The target, a glutathione S-transferase-like protein from Alphaproteobacteria, presented a largely helical site where leucine, isoleucine and aromatic side chains lay among arginines, histidines and glutamines. A binder had to cover the nonpolar surface without leaving those polar groups buried and unpartnered. The starting design was a 66-residue minibinder that met the site with two helices and the loop between them.

Target sequence: MDWAQTALQPAFLTGVFWGGYRTPKAQRDAAAVARALELTAQSLAQVDACLADRPFVGGQTLSLADIAIGTHLYRYFELEIERPALSRLQAWYDRLQDRPAYREHVMVPFGELEGRLAF

Starting design: SAREEDEALEAFLGILGSPAYTLSEVHSLARFAIDLYREQGGPEAARRIRAIERQVRRVERERARQ

The two are predicted to dock like this:
């Protein structure tokens, strides 16, 4: 759980999504975004490794940890970015998408946020 | 265990309070977690749902002050 706040959230939500998608294109720091993409890939590789012996991050069934971490996957896979090949992570994302609650609450189009830091 | 689940809930409530999430994202996380607990049912699930709902209202009030 703390893992979502301390590693993945700063790298992906703040670094990649805010810095590389929500920030207006002319204002983006390309080097900072590239670093954030690298850190995101490293964090997700750790999630992939965690899934070697379990179908969900929390174990045999979906848990709050899966919600906290998995909320980032829709945006991660929809962005036009290079991604490492992480087969267990991909299978986990497929399992999350089988749940109506994930489709309803996480898989929300975000095109209105492109280049937009304010609401 | 119940202790482990309550520790996980406390961590999740902290995540909902993070300023890194938009209010819409807070609502989405909360509704997903509430749906998870509704599937489980029972008085412990109901208590945890109420804790999530209280945290969401707290976050809403904080964002309205800004």
């Amino acid at each position: 759980m703390d893992w979502a706040q301390t590693a993945l959230q700063p790298a992906f939500l703040t670094g990649v999504f805010w810095g590389g998608y929500r920030t207006p294109k002319a204002q983006r720091d390309a080097a900072a975004v590239a670093r954030a993409l690298e850190l995101t890939a490293q964090s997700l590789a750790q999630v992939d490794a965690c899934l070697a012996d379990r179908p969900f991050v929390g174990g045999q069934t979906l848990s709050l940890a899966d919600i906290a971490i998995g909320t980032h996957l829709y945006r991660y896979f929809e962005l036009e970015i290079e991604r490492p090949a992480l087969s267990r992570l991909q299978a986990w994302y497929d399992r999350l998408q089988d749940r109506p609650a994930y489709r309803e609450h996480v898989m929300v189009p975000f095109g209105e946020l492109e280049g937009r830091l304010a609401f | 265990s119940a202790r482990e689940e309550d520790e996980a809930l406390e961590a999740f409530l902290g995540i909902l309070g993070s300023p890194a999430y938009t209010l819409s994202e807070v609502h989405s996380l909360a509704r997903f977690a509430i749906d998870l607990y509704r599937e489980q049912g029972g008085p412990e699930a109901a208590r945890r749902i109420r804790a999530i709902e209280r945290q969401v209202r707290r976050v809403e009030r904080e964002r309205a002050r800004q």

All structures and outcomes here reflect how a prediction model saw the interface, and none came from a laboratory measurement. Each variant was compared with the working design, the best one up to that point, and all substitutions were in the binder.

## Variant 1

S18->T, in the loop, was expected to hurt. Serine had donated or accepted a hydrogen bond with target Q9, whereas threonine hardly reached that residue, and binder A20 and Y21 also lost contact with it. The added methyl may have disturbed the local geometry.

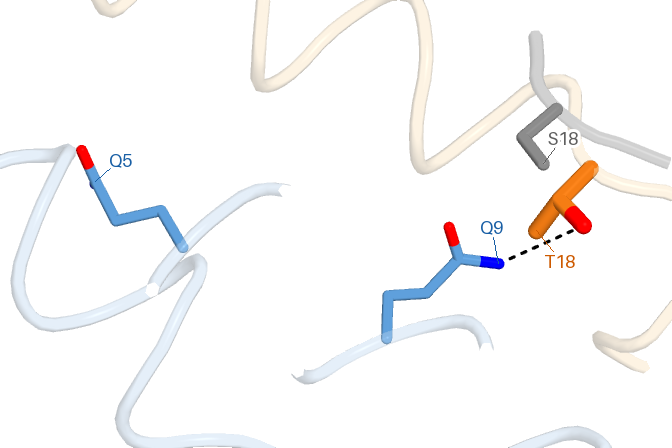
S18->T near target Q5 and Q9, with the old side chain in gray, the new one in orange and target residues in blue. Only one of the repeated predictions is pictured each time, with dashes for its possible hydrogen bonds; the text follows the consensus of the predictions, so the two can differ.

## Variant 2

D35->F, in helix 2, made no appreciable difference to the prediction. Aspartate had touched target A101 and hydrogen-bonded to H105, but sat near the like-charged E104. Phenylalanine made no lasting contact, and the binder shifted. Relief of the repulsion may have offset the lost bond.

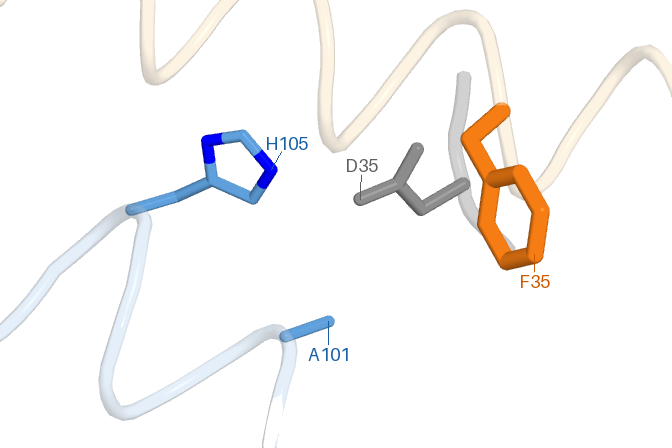
D35->F with target A101 and H105.

## Variant 3

The calculation disfavored L9->Y/A33->S/D35->A. Tyrosine in helix 1 rested on target L64 as leucine had, and serine in helix 2 stayed as peripheral as alanine. A35 gave up the bond to target H105, but variant 2 had lost that without penalty, so the contacts identified no clear cause.

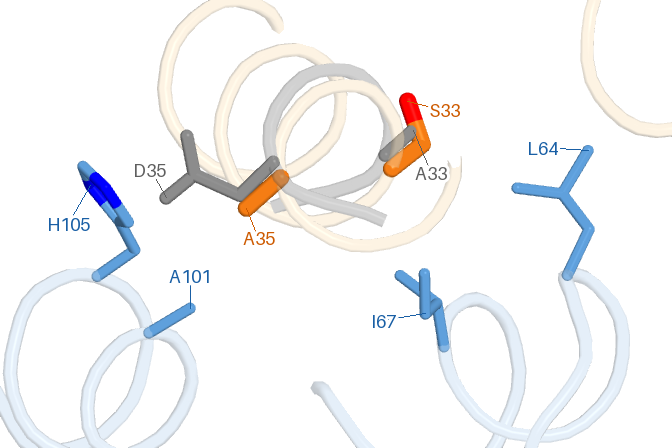
D35->A and A33->S with target L64, I67, A101 and H105.

## Variant 4

F12->Q/S18->P/E39->D was expected to hurt badly, and the binder could not be placed reliably. F12, in helix 1, had covered target L64 and I67, S18 had bonded to Q9, and E39, in helix 2, had paired with R99. A polar amide on a nonpolar patch, a rigid proline and a shorter acid were all plausible liabilities that could not be separated.

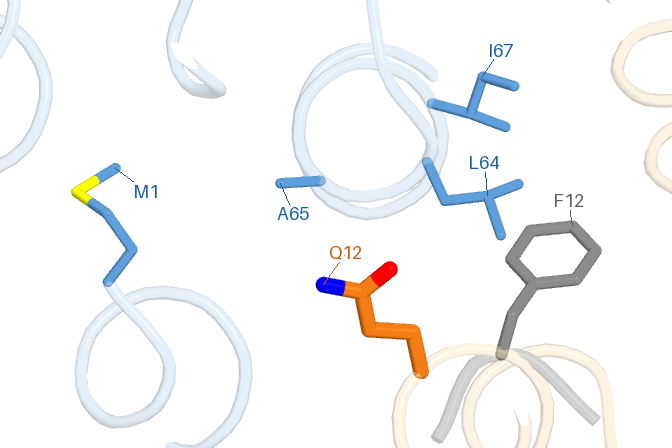
F12->Q with target M1, L64, A65 and I67.

## Variant 5

S18->N/Y21->R/F32->L was disfavored by the calculation. In a shifted pose, N18 touched target Q9 and L13 without serine's hydrogen bond. In the loop, R21 kept tyrosine's bond to target H72 but brought positive charge near R75. In helix 2, L32 retained target I67, A101 and H105 while losing L62, Y102 and V106. Any of the three could have contributed.

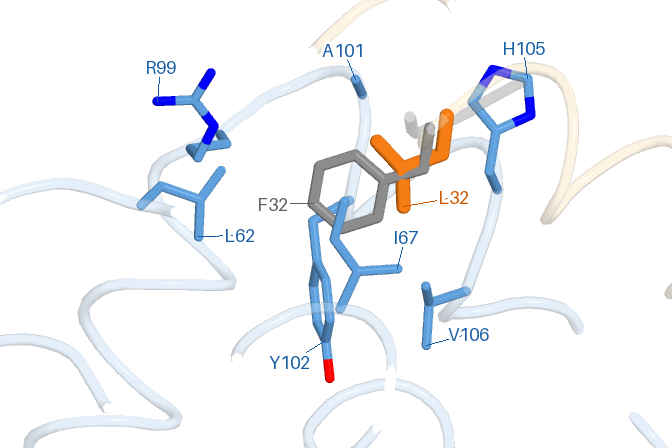
F32->L with target L62, I67, R99, A101, Y102, H105 and V106.

## Variant 6

F32->Y was expected to help and became the working design. The ring left target L62 but stayed against I67, A101, Y102, H105 and V106. As the binder shifted, its A8 reached target A65, and its F12 and I15 reached A68, while some contacts with target Q5 and Q9 lapsed. No hydrogen bond appeared for the hydroxyl, so the benefit may have come from reseating helix 1.

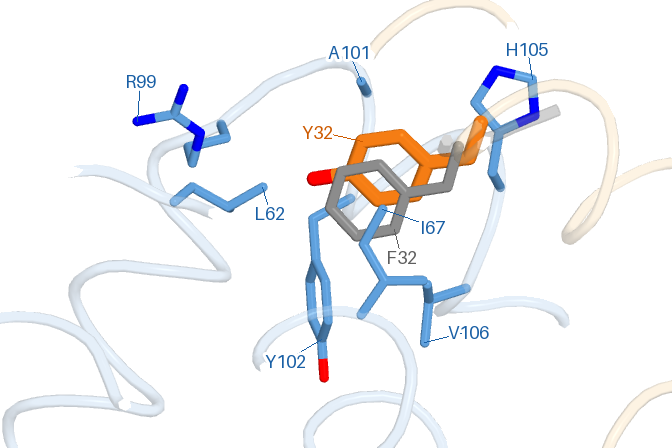
F32->Y with target L62, I67, R99, A101, Y102, H105 and V106.

## Variant 7

In helix 2, L36->N was expected to hurt. Leucine had lain against target L62 and S63, while asparagine touched only I67. The shorter, polar amide was probably a poor cover for this mostly nonpolar surface.

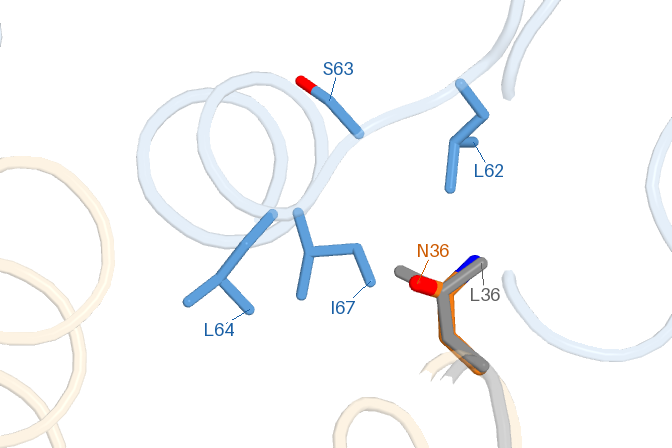
L36->N with target L62, S63, L64 and I67.

## Variant 8

The calculation was indifferent to A8->V in helix 1. Valine kept alanine's contacts with target L64 and A65 and added W3. There appeared to be room for a larger group but little reward, and alanine was retained.

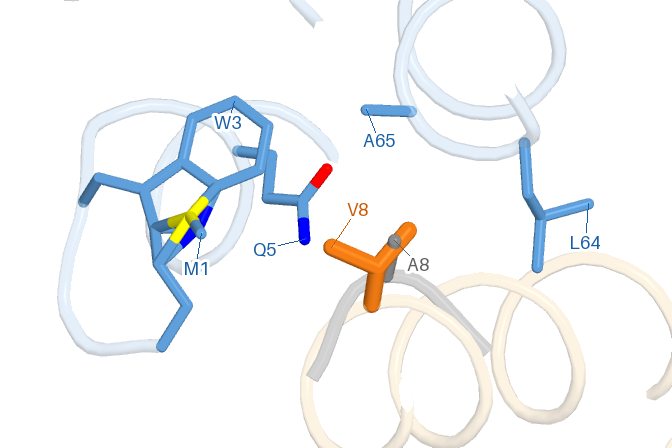
A8->V with target M1, W3, Q5, L64 and A65.

## Variant 9

A20->W, in the loop, was strongly disfavored. Alanine had touched target L13 and made a backbone hydrogen bond to R75. Tryptophan kept L13 and bonded to target T14 and W18, but the R75 bond disappeared, as did the packing of binder Y21 against T71 and R75. The bulky indole seemed to gain its contacts by displacing the loop.

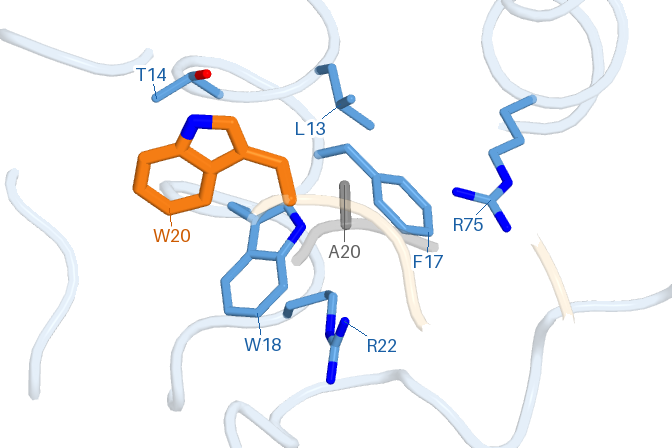
A20->W with target L13, T14, F17, W18, R22 and R75.

## Variant 10

P19->W left the prediction essentially unchanged and was not adopted. Both residues lay against target W18 and made a backbone hydrogen bond to R22. This loop position apparently tolerated bulk without finding new partners for it.

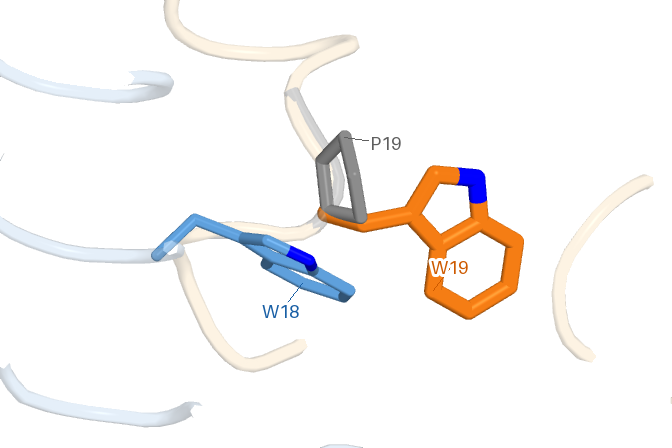
P19->W with target W18.

## Variant 11

E25->P, early in helix 2, was neither favored nor disfavored. Glutamate's salt bridge to target R75 gave way to a glancing contact, while binder I15 gained packing on target T71. The charge pair thus seemed dispensable, although the working design kept it.

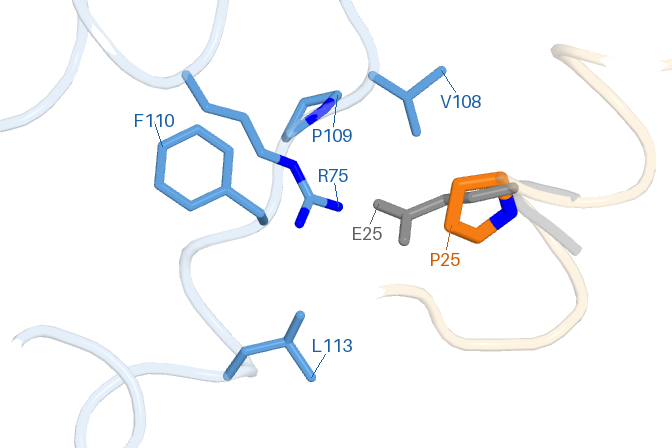
E25->P with target R75, V108, P109, F110 and L113.

## Variant 12

The calculation favored G14->Q/Y21->F/E25->Q, and all three were carried forward. Q14, in helix 1, only grazed target Q9, to which glycine had made a backbone bond. F21 preserved tyrosine's packing on target L13, T71 and R75, and Q25 replaced the R75 salt bridge with a hydrogen bond. The contacts did not explain the gain; replacing glycine may have steadied the helix, but no substitution was isolated.

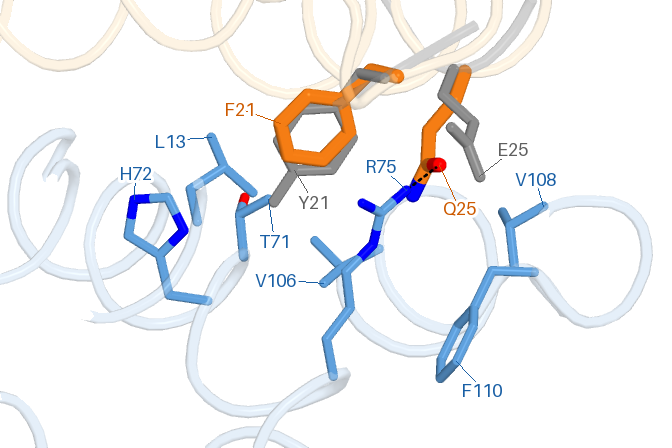
Y21->F and E25->Q with target L13, T71, H72, R75, V106, V108 and F110.

## Variant 13

L36->M was predicted to be neutral, and leucine stayed. Methionine kept target S63 and exchanged L62 for L64. Set beside the asparagine result, this suggested that nonpolar character and reach mattered more here than exact shape.

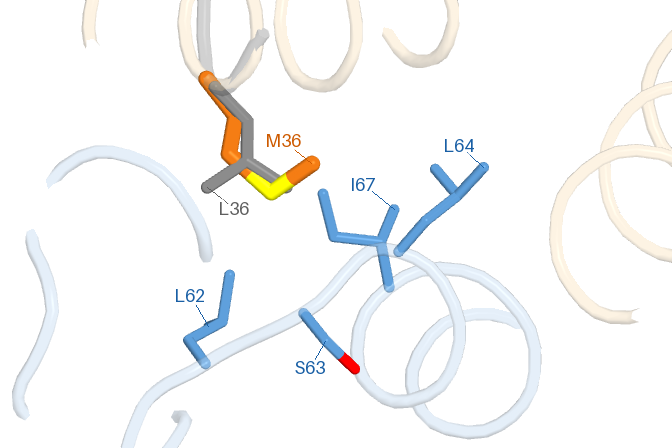
L36->M with target L62, S63, L64 and I67.

## Variant 14

Q25->E/Y32->W/I34->E, all in helix 2, was expected to hurt considerably. E25 restored the salt bridge to target R75, W32 added L62 to tyrosine's contacts, and position 34 remained off the interface. However, binder S28 lost its bond to the target H105 backbone, and binder L29 left V106. The larger ring may have crowded these neighbors, though the added acids could also have been responsible.

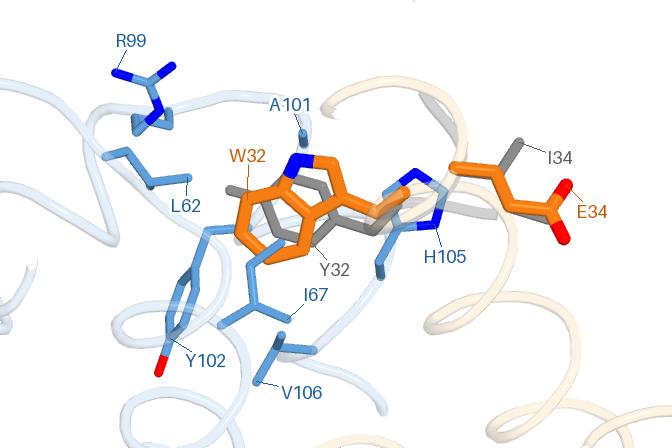
Y32->W and I34->E with target L62, I67, R99, A101, Y102, H105 and V106.

## Variant 15

The calculation strongly disfavored I15->R in helix 1. Isoleucine had sat against target A68 and H72, whereas arginine lay by Q5 and Q9. The binder moved, and its A8 lost target L64. A long, charged side chain probably could not occupy the snug site that had suited isoleucine.

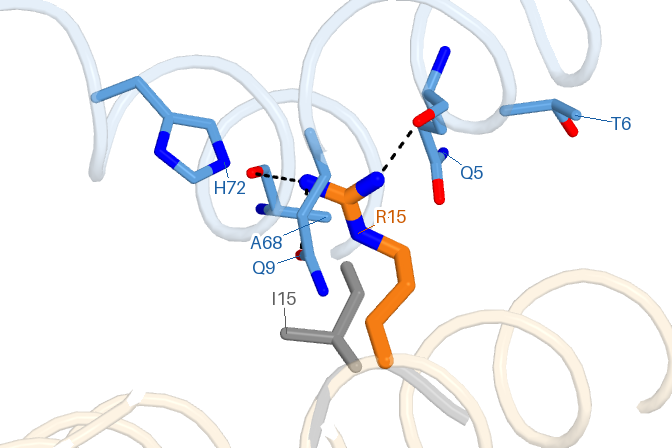
I15->R with target Q5, T6, Q9, A68 and H72, the old binder laid onto the new pose.

## Variant 16

A20->D was favored by the calculation and joined the working design. Aspartate kept the contact with target L13 and the backbone bond to R75, and added packing on F17 and a salt bridge to R22. Unlike tryptophan, this small acid seemed to find a new partner without unseating the loop.

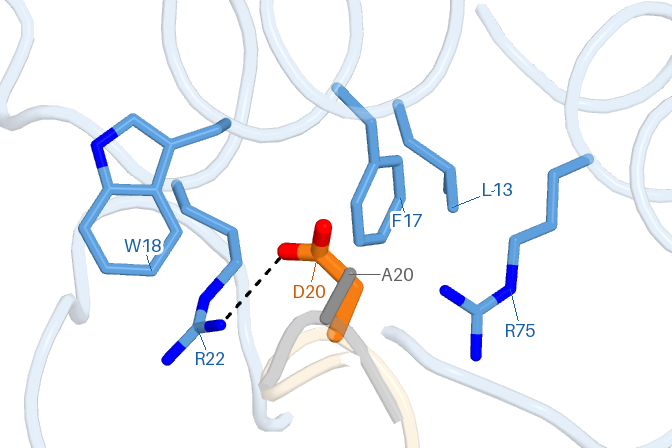
A20->D with target L13, F17, W18, R22 and R75.

## Variant 17

Y32->R was expected to hurt severely. All of the ring's packing on target I67, A101, Y102, H105 and V106 vanished, and the arginine lay near the like-charged R99. Binder A8 and F12 also lost target L64 and A68, respectively. A vacated pocket and charge repulsion were the likely causes.

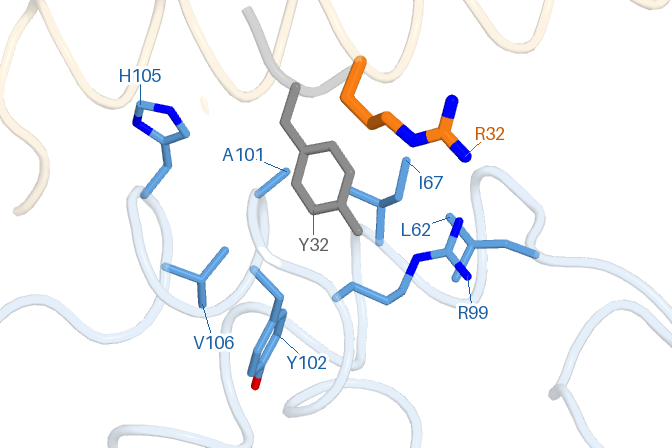
Y32->R with target L62, I67, R99, A101, Y102, H105 and V106.

## Variant 18

With F12->M the prediction hardly moved, and phenylalanine was kept. Methionine covered the same target residues, L64, I67 and A68, suggesting that this patch needed nonpolar bulk but not necessarily a ring.

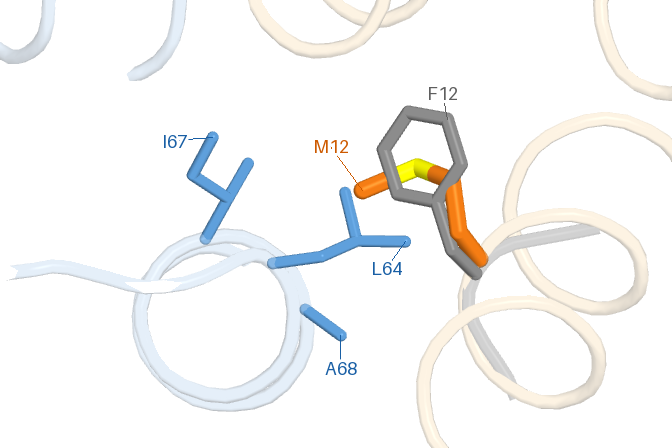
F12->M with target L64, I67 and A68.

## The final design

The best design overall was variant 16, carrying G14->Q/A20->D/Y21->F/E25->Q/F32->Y. The calculation favored it over the start by a wide margin and modelled its interface with confidence. In that model, binder Q14 hydrogen-bonded to target Q9.

Final design: SAREEDEALEAFLQILGSPDFTLSQVHSLARYAIDLYREQGGPEAARRIRAIERQVRRVERERARQ

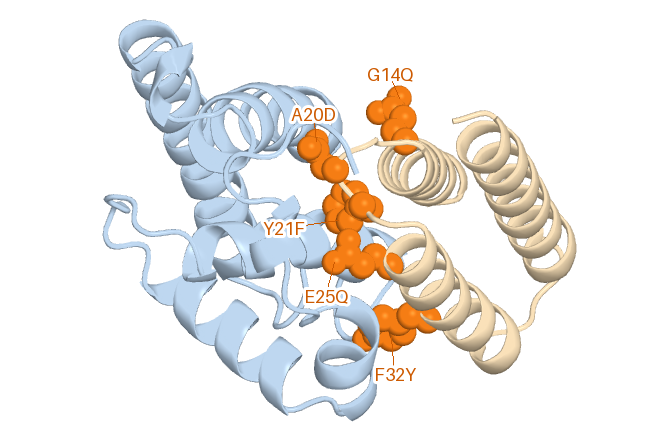
The whole final complex, with the target in pale blue, the binder in pale orange and side chains that differ from the start as orange spheres.

## What the predictions favored

The predictions favored a nonpolar face over target L64, I67, A68 and T71, supplied by binder positions 8, 9, 12, 15, 29 and 36. Phenylalanine or methionine served at 12, isoleucine at 15, and leucine or methionine at 36. Position 32 did best with tyrosine in the pocket lined by target I67, A101, Y102, H105 and V106, with binder S28 bonding to H105 nearby.

In the loop, the calculation preferred a small acid at 20, paired with target R22, and the best designs kept an aromatic ring at 21 against target L13, T71 and R75. Binder positions 8, 19, 25 and 35 each tolerated a different side chain.

The clearest things to avoid were arginine at 15 or 32, tryptophan at 20, asparagine at 36 and, in the starting pose, threonine at 18. Leucine or tryptophan at 32, glutamine at 12 and arginine at 21 were suspect only as parts of disfavored combinations. Added contacts did not ensure a better prediction, particularly when neighboring residues lost their own.